The target was an anti-sigma factor antagonist from Pseudonocardia, or possibly one domain of it: MGETVQPGPGVAGASASEFLDTTISRPEPATVLLSVRGEIDTLTAPAFTAATDELLAAPGETLVVDLSEVRFLASSGLAVLISAAHRAEERGLRLRLVVPTRAVRRPIEITGTGQLFDLHGDVAAATGGRD

The starting design was a 68-residue minibinder: MSIEELRARADREQARALREPTLEAYERFQEAFYEYLKRLREAGEFVPPKLENPSEFRRVIRRIFRRQ

Predicted complex (target, then binder):
Amino acid sequence: MGETVQPGPGVAGASASEFLDTTISRPEPATVLLSVRGEIDTLTAPAFTAATDELLAAPGETLVVDLSEVRFLASSGLAVLISAAHRAEERGLRLRLVVPTRAVRRPIEITGTGQLFDLHGDVAAATGGRD
Amino acid sequence: MSIEELRARADREQARALREPTLEAYERFQEAFYEYLKRLREAGEFVPPKLENPSEFRRVIRRIFRRQ
């Protein structure tokens, strides 16, 4: 049986595992996708930062953050995304975000931060090179 | 106010605006968020120049509400 263990010996961002899950994948050879699930707030912001750092360090021509399974994006998460957008611009890239829900899209619209990103309604649009 | 207090205030205003999406609530969230960004900039974090003037984005909020 699961004897222990869920919380345990964490990396940084302890306890964040119950509230945020991140995965990096390559749906296309030149595309790196960070998939995020859960809530991005003060507790989970360190884990989100580490994930965006990994995304931005990866070689590729298209960098995507998929927020479609994020239920809440607090101001600390917006600050992480702002920093990530700047670092993508330093590589000559514009960070793409998948923001299908109002709960996540609204804070981006209200703050005017959306102008820093390419916004998409679904992952296929953000990753497929749909010109 | 400390960076943490400004962040917490922005988070509270955001949560309130999500529960009660009124024009005034969105404007308060925007103001709180930009105060937080200002303090981040003062602490040495890069904040894009596009985000230095929040008054332009106050008009965006009004546009959102006129459409719905």
């Amino acid at each position: 049986m699961g004897e222990t263990v869920q919380p345990g010996p964490g990396v940084a961002g302890a306890s964040a595992s119950e509230f945020l899950d991140t995965t990096i994948s390559r749906p296309e050879p030149a595309t790196v996708l960070l998939s995020v699930r859960g809530e991005i707030d003060t507790l989970t912001a360190p884990a989100f930062t580490a994930a965006t750092d990994e995304l931005l360090a990866a070689p590729g021509e298209t960098l995507v953050v998929d927020l479609s399974e994020v239920r809440f994006l607090a101001s600390s998460g917006l600050a992480v995304l702002i920093s990530a957008a700047h670092r993508a611009e330093e590589r000559g890239l514009r960070l793409r975000l998948v923001v299908p829900t109002r709960a996540v899209r609204r804070p981006i619209e209200i703050t005017g931060t959306g102008q820093l990103f390419d916004l998409h309604g679904d992952v296929a649009a953000a990753t497929g090179g749909r010109d | 106010m400390s960076i943490e207090e400004l962040r917490a205030r922005a988070d509270r205003e955001q949560a309130r605006a999500l529960r009660e999406p009124t024009l005034e609530a969105y404007e308060r969230f925007q103001e709180a968020f930009y105060e937080y960004l200002k303090r981040l900039r003062e602490a040495g974090e890069f904040v894009p120049p596009k985000l230095e003037n929040p008054s332009e984005f106050r008009r965006v909020i009004r546009r959102i509400f006129r459409r719905q």

The site centered on two helical stretches of the target, one carrying Ser75, Ala79 and Ile82, the other Arg106, Pro107, Ile110 and Thr111. The binder laid the aromatic face of helix 2 across them, supported by helix 1, helix 3 and the loop preceding helix 3. All structures and changes in binding described here were computed, not measured. Each mutant was made from, and compared with, the best design up to that point, called the baseline.

## Mutant 1: Phe29Lys

With Phe29Lys swapped in, the design ended up a far weaker predicted binder. Phe29, on helix 2, had rested against the target's Pro107, Ile110 and Thr111. The mutant could not be placed reliably, but burying a charge against this largely nonpolar patch was a likely cost.

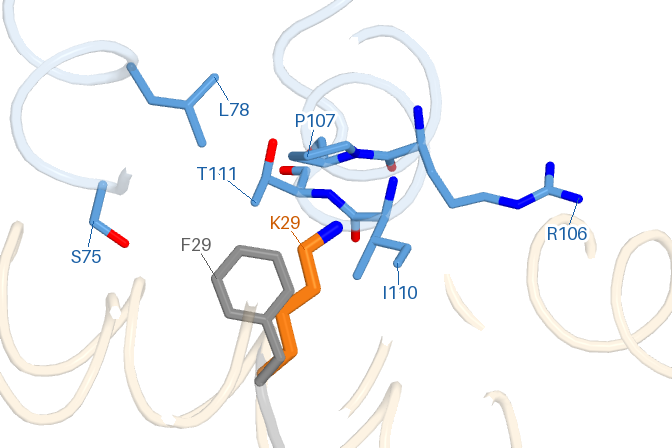
Phe29Lys overlaid on the baseline pose, with the old side chain gray, the new one orange and target residues, including Pro107, Ile110 and Thr111, blue. The close-ups each come from a single predicted structure, whose polar contacts are dashed; the discussion ignores those that don't recur across predictions.

## Mutant 2: Phe29His

Phe29His on the binder took predicted binding down from the baseline, and again the bound arrangement was uncertain. The loss was smaller than with lysine, perhaps because histidine kept a flat ring, although one too polar to replace phenylalanine here.

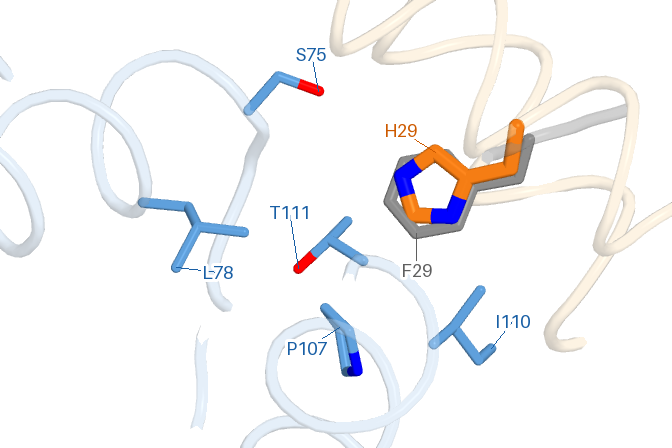
Phe29His near the target's Pro107, Ile110 and Thr111.

## Mutant 3: Tyr26Glu and Leu40Trp

Tyr26Glu with Leu40Trp was worth a look, because the pair greatly impaired predicted binding. On helix 2, Tyr26 had hydrogen-bonded to target Arg106 and covered target Ile110, while Leu40 only grazed target Ala79. No dependable complex emerged, so lost aromatic packing could not be separated from possible crowding by tryptophan.

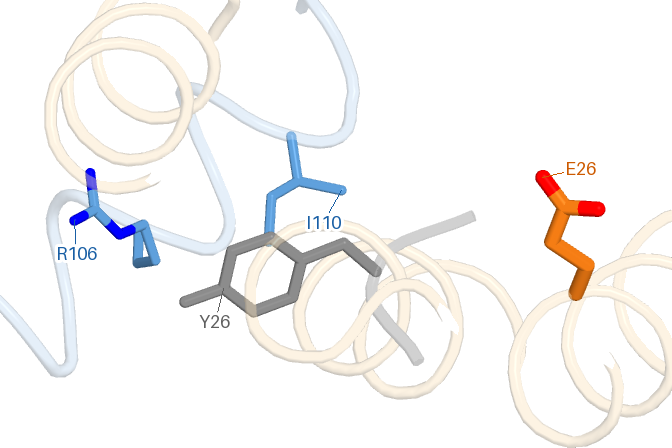
Tyr26Glu overlaid on the baseline pose beside the target's Arg106 and Ile110.

## Mutant 4: Pro48Tyr

Judged against the baseline, Pro48Tyr conferred improved predicted binding and was carried forward. The loop proline had touched the target's Ile82 and Leu116; tyrosine kept both and also reached His86. Among other adjustments, binder Phe46 moved from target His86 to Ile82. The longer aromatic side chain probably let the loop cover this end of the site more fully.

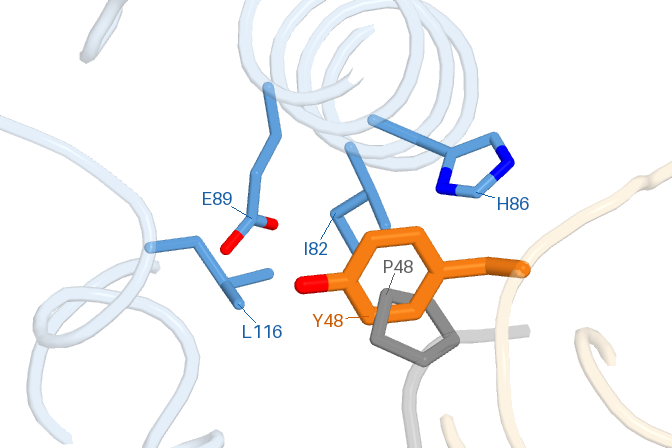
Pro48Tyr among the target's Ile82, His86, Glu89 and Leu116.

## Mutant 5: Asp11Tyr and Tyr48Phe

Swapping in Asp11Tyr and Tyr48Phe left a much weaker predicted binder, with no trustworthy placement. Asp11, on helix 1, had hydrogen-bonded to both the backbone and side chain of target Ser75, a geometry that a bulky ring would struggle to reproduce. Binder position 48 lost its hydroxyl at the same time, so neither substitution could be blamed alone.

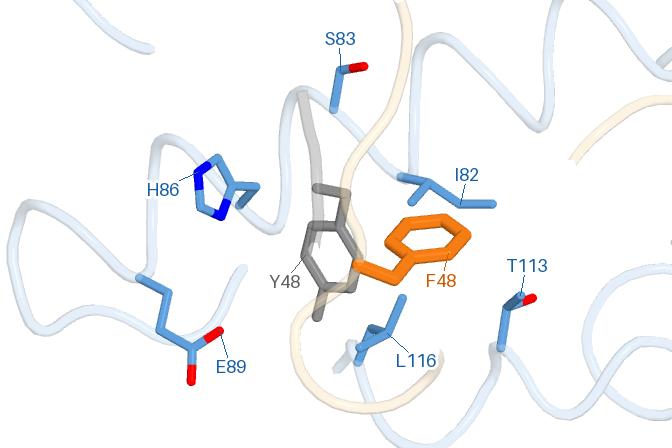
Tyr48Phe superimposed on the baseline pose near the target's Ile82, His86, Glu89 and Leu116.

## Mutant 6: Tyr48Trp

Tyr48Trp on the binder sent predicted binding sharply down from the baseline. Tyrosine had fitted against the target's Ile82, His86 and Leu116, whereas tryptophan gave no convincing complex. Its fused rings may have been too wide for a space that accepted both proline and tyrosine.

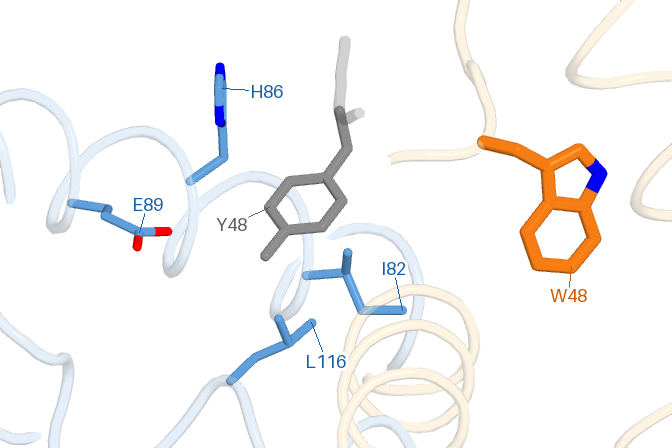
Tyr48Trp overlaid on the baseline pose with the target's Ile82, His86, Glu89 and Leu116.

## Mutant 7: Ala10Leu

Ala10Leu deserved a look, because it severely impaired predicted binding. Ala10, on helix 1, had only brushed target Ser75, so lost contacts did not explain the result. Leucine may have lacked room, though the mutant's placement was too uncertain to show it.

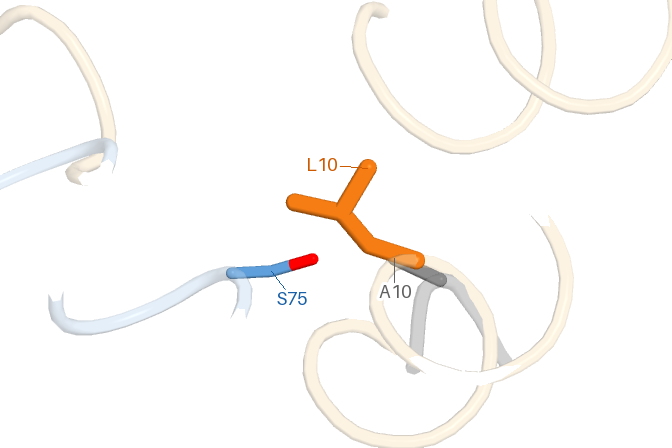
Ala10Leu superimposed on the baseline pose beside the target's Ser75.

## Mutant 8: Pro21Glu and Ile64Leu

Compared with the baseline, Pro21Glu and Ile64Leu conferred better predicted binding, and both were kept. Pro21, in the loop after helix 1, had no steady partner, whereas glutamate formed a salt bridge with target Arg102. On helix 3, leucine retained isoleucine's contact with target Glu109 and added Ile110. The charge pairing, the extra nonpolar packing or both could have supplied the gain.

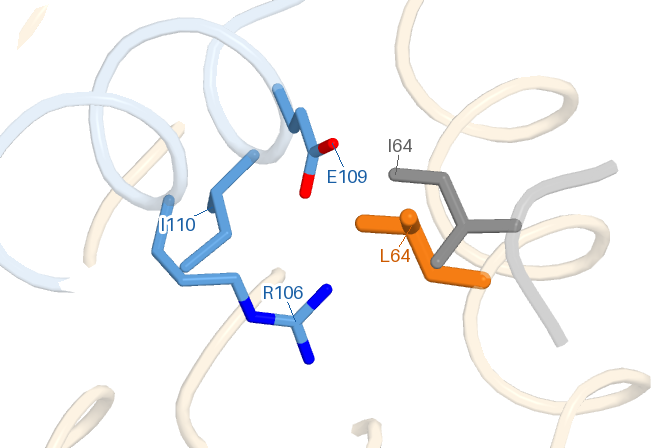
Ile64Leu with the target's Arg106, Glu109 and Ile110.

## Mutant 9: Phe46Asn

With Phe46Asn swapped in, the design was predicted to bind much like the baseline, which stayed in place. In that baseline, loop residue Phe46 only skimmed target Ser83; asparagine lay against target His86. Binder Tyr48 exchanged its packing on target His86 for a backbone hydrogen bond and lost a hydrogen bond to target Glu89, while binder Asp11 lost its bond to the target's Ser75 side chain. New packing by binder Leu37 and Val47 may have helped offset these losses.

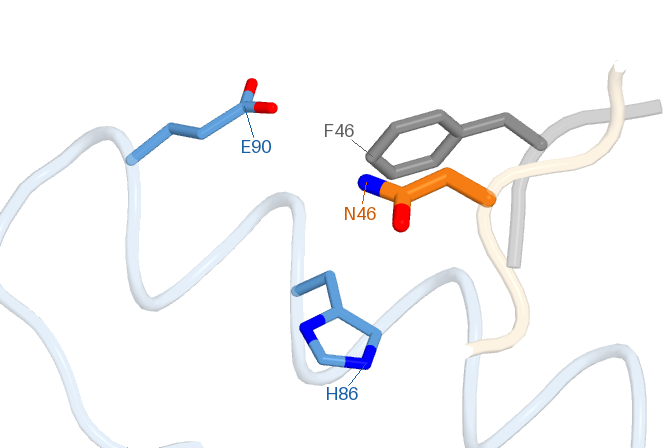
Phe46Asn beside the target's His86 and Glu90.

## Mutant 10: Asp11Glu and Lys50Met

Asp11Glu and Lys50Met on the binder put predicted binding far below the baseline. Glutamate hydrogen-bonded to the target's Thr42 and Ser76 instead of Ser75. In the loop, methionine gave up lysine's faint contact with target Glu89, and binder Leu51 left target Ile82. The longer acid may have suited the site less well, but the loop changes could also have been responsible.

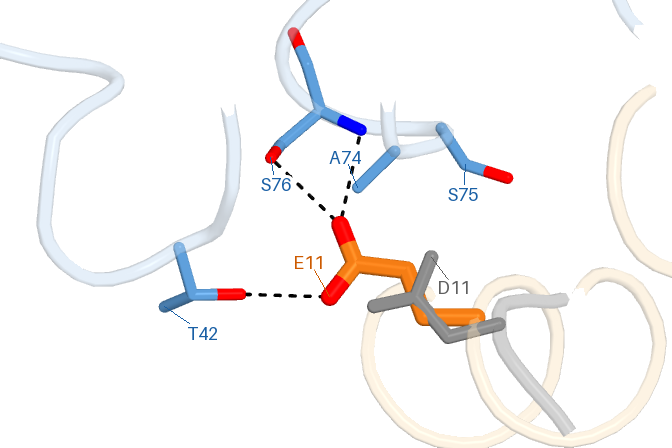
Asp11Glu among the target's Thr42, Ala74, Ser75 and Ser76.

## Mutant 11: Glu21Lys and Tyr26Phe

Glu21Lys with Tyr26Phe merited attention, because the pair strongly impaired predicted binding. Lysine lost the salt bridge to target Arg102. Phenylalanine stayed on target Ile110 but lacked the hydroxyl to bond with Arg106, and binder Phe29 slipped off target Pro107. Removing links to both arginines plausibly loosened this edge, although the share of each was unresolved.

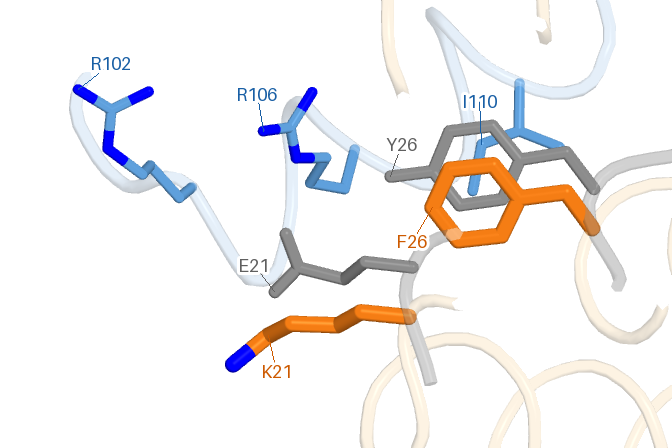
Tyr26Phe and Glu21Lys with the target's Arg102, Arg106 and Ile110.

## Mutant 12: Arg7Ser

Judged against the baseline, Arg7Ser conferred stronger predicted binding and was adopted. Arg7, on helix 1, had leaned on and hydrogen-bonded to target Thr42, while serine made only glancing contact with Thr42 and Ser76. However, binder Asp11 gained packing on target Ala74, and the backbone of binder Leu18 bonded to target Arg102. The smaller residue may have let the whole helix seat better.

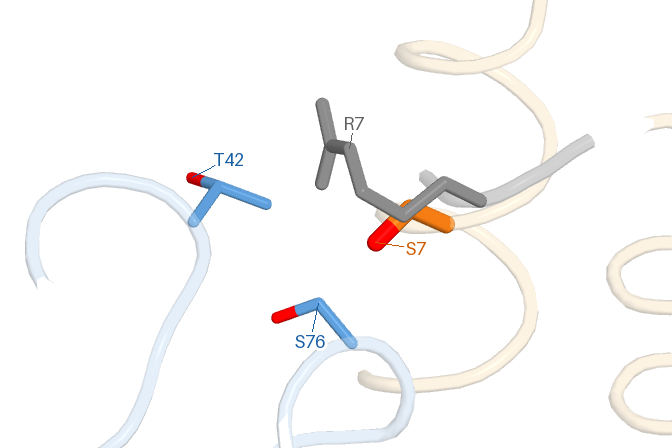
Arg7Ser near the target's Thr42 and Ser76.

## Mutant 13: Glu21Arg

Swapping in Glu21Arg left predicted binding about level with the baseline, so glutamate stayed. A salt bridge with target Arg102 gave way to two neighboring positive charges, and the contacts did not explain why this cost so little. The bridge appeared dispensable here, which pointed tentatively to Ile64Leu in mutant 8 and Tyr26Phe in mutant 11, though neither was tested alone.

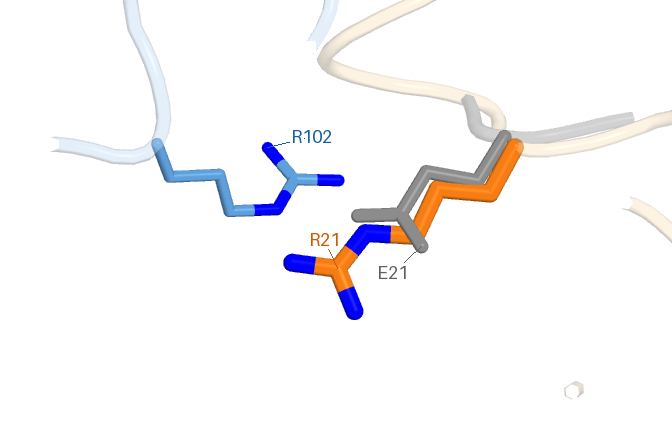
Glu21Arg beside the target's Arg102.

## Mutant 14: Ser7Phe

Ser7Phe on the binder drove predicted binding far down from the baseline. The ring lay against the target's Thr42, Ala74, Ser75 and Ser76, yet hydrogen bonds from binder Asp11 to the target's Ser75 side chain and from binder Leu18 to target Arg102 disappeared. As with arginine, bulk at this position seemed to win local contact at the expense of the rest of helix 1.

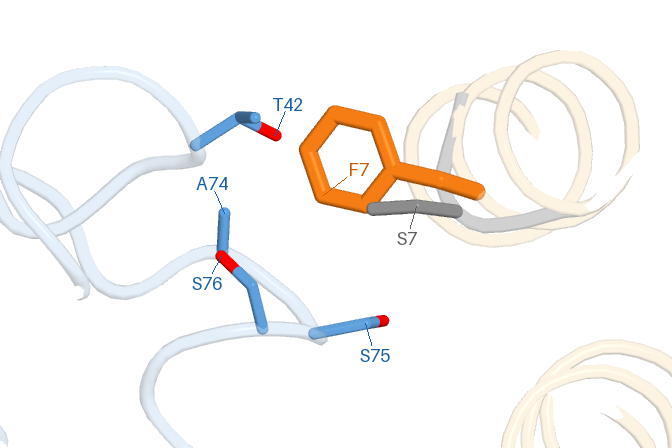
Ser7Phe among the target's Thr42, Ala74, Ser75 and Ser76.

## Mutant 15: Leu37Trp and Phe57Thr

Leu37Trp with Phe57Thr was worth examining, because the pair impaired predicted binding. On helix 2, tryptophan kept leucine's contact with target Ala79 and added Ile82. On helix 3, Phe57 had covered the target's Gly112, Gln115 and Leu116, whereas threonine scarcely reached the surface. Losing that cover may have outweighed any gain, or tryptophan may have crowded binder Phe33 and Phe46, which both left target Ile82.

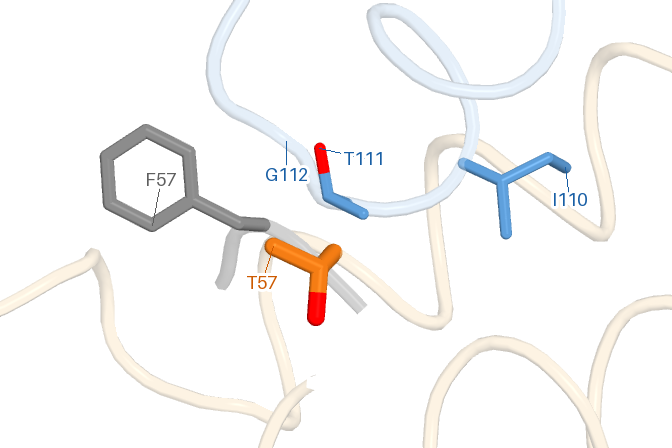
Phe57Thr, with the old binder overlaid on the new pose, near the target's Ile110, Thr111 and Gly112.

## Mutant 16: Phe29Val and Glu56Tyr

Set against the baseline, Phe29Val and Glu56Tyr conferred greatly diminished predicted binding, with no reliable bound model. Valine was nonpolar but probably too short to span the target's Pro107, Ile110 and Thr111. That agreed with the earlier losses at binder position 29, although replacing Glu56, a helix 3 residue that had just grazed target Gln115, could have contributed.

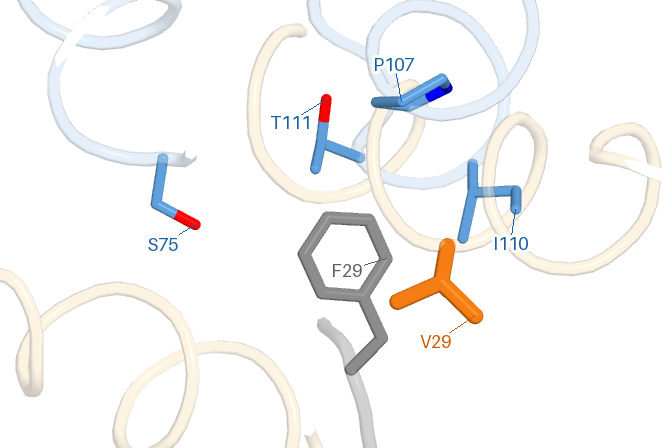
Phe29Val overlaid on the baseline pose with the target's Ser75, Pro107, Ile110 and Thr111.

## Mutant 17: Tyr36Gln and Ile61Val

With Tyr36Gln and Ile61Val swapped in, the design became a far weaker predicted binder. Glutamine, on helix 2, kept tyrosine's contacts with the target's Ser75 and Ser76 and added Ala79. Valine, on helix 3, touched target Ile110 only lightly, as isoleucine had. The binder shifted, however: its Gln14 lost target Leu73 and Pro107, and its Leu18 lost the bond to target Arg102. This disturbance of helix 1 was a plausible cause, but could not be assigned to either substitution.

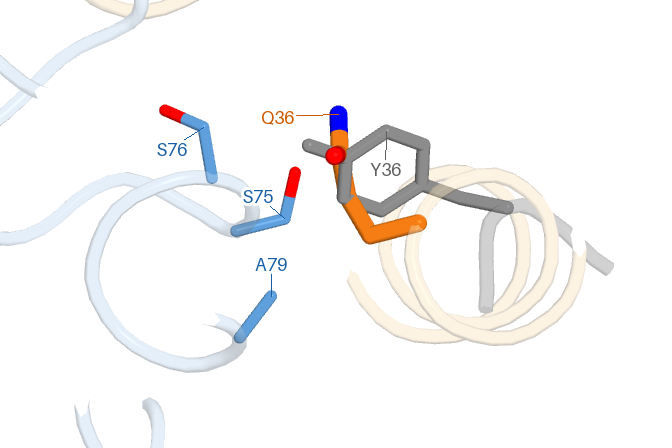
Tyr36Gln beside the target's Ser75, Ser76 and Ala79.

## The final design

The best design was mutant 12, which carried Arg7Ser, Pro21Glu, Pro48Tyr and Ile64Leu. Its interface was modelled with confidence, and it was predicted to bind far better than the start.

Its sequence was: MSIEELSARADREQARALREETLEAYERFQEAFYEYLKRLREAGEFVYPKLENPSEFRRVIRRLFRRQ

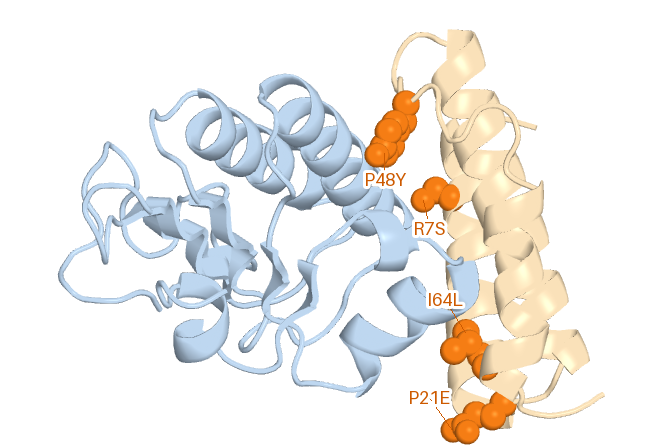
The whole final complex, with the target pale blue, the binder pale orange and the side chains that differed from the start as orange spheres.

## What the target wanted

The predictions favored an aromatic core on binder helix 2. Phe29 covered the target's Pro107, Ile110 and Thr111, and charged or polar replacements fared worse. Binder Phe33, never varied, covered target Leu78 and Ile82. Keeping the binder's Asp11 for its short hydrogen-bonding side chain, Tyr26 for its hydroxyl, and Tyr36 and Phe57 for their rings also looked preferable, though that evidence came from paired substitutions.

Around the core, the predictions favored a small residue at binder position 7, alanine at 10, and tyrosine at 48 against target Ile82, His86 and Leu116. Binder Leu64 and Glu21 helped as a pair, but position 21 tolerated arginine, and 46 tolerated asparagine. The clearest things to avoid were polarity at binder position 29, tryptophan at 48, and bulk at 7 or 10, where helix 1 appeared to need a close approach to the target.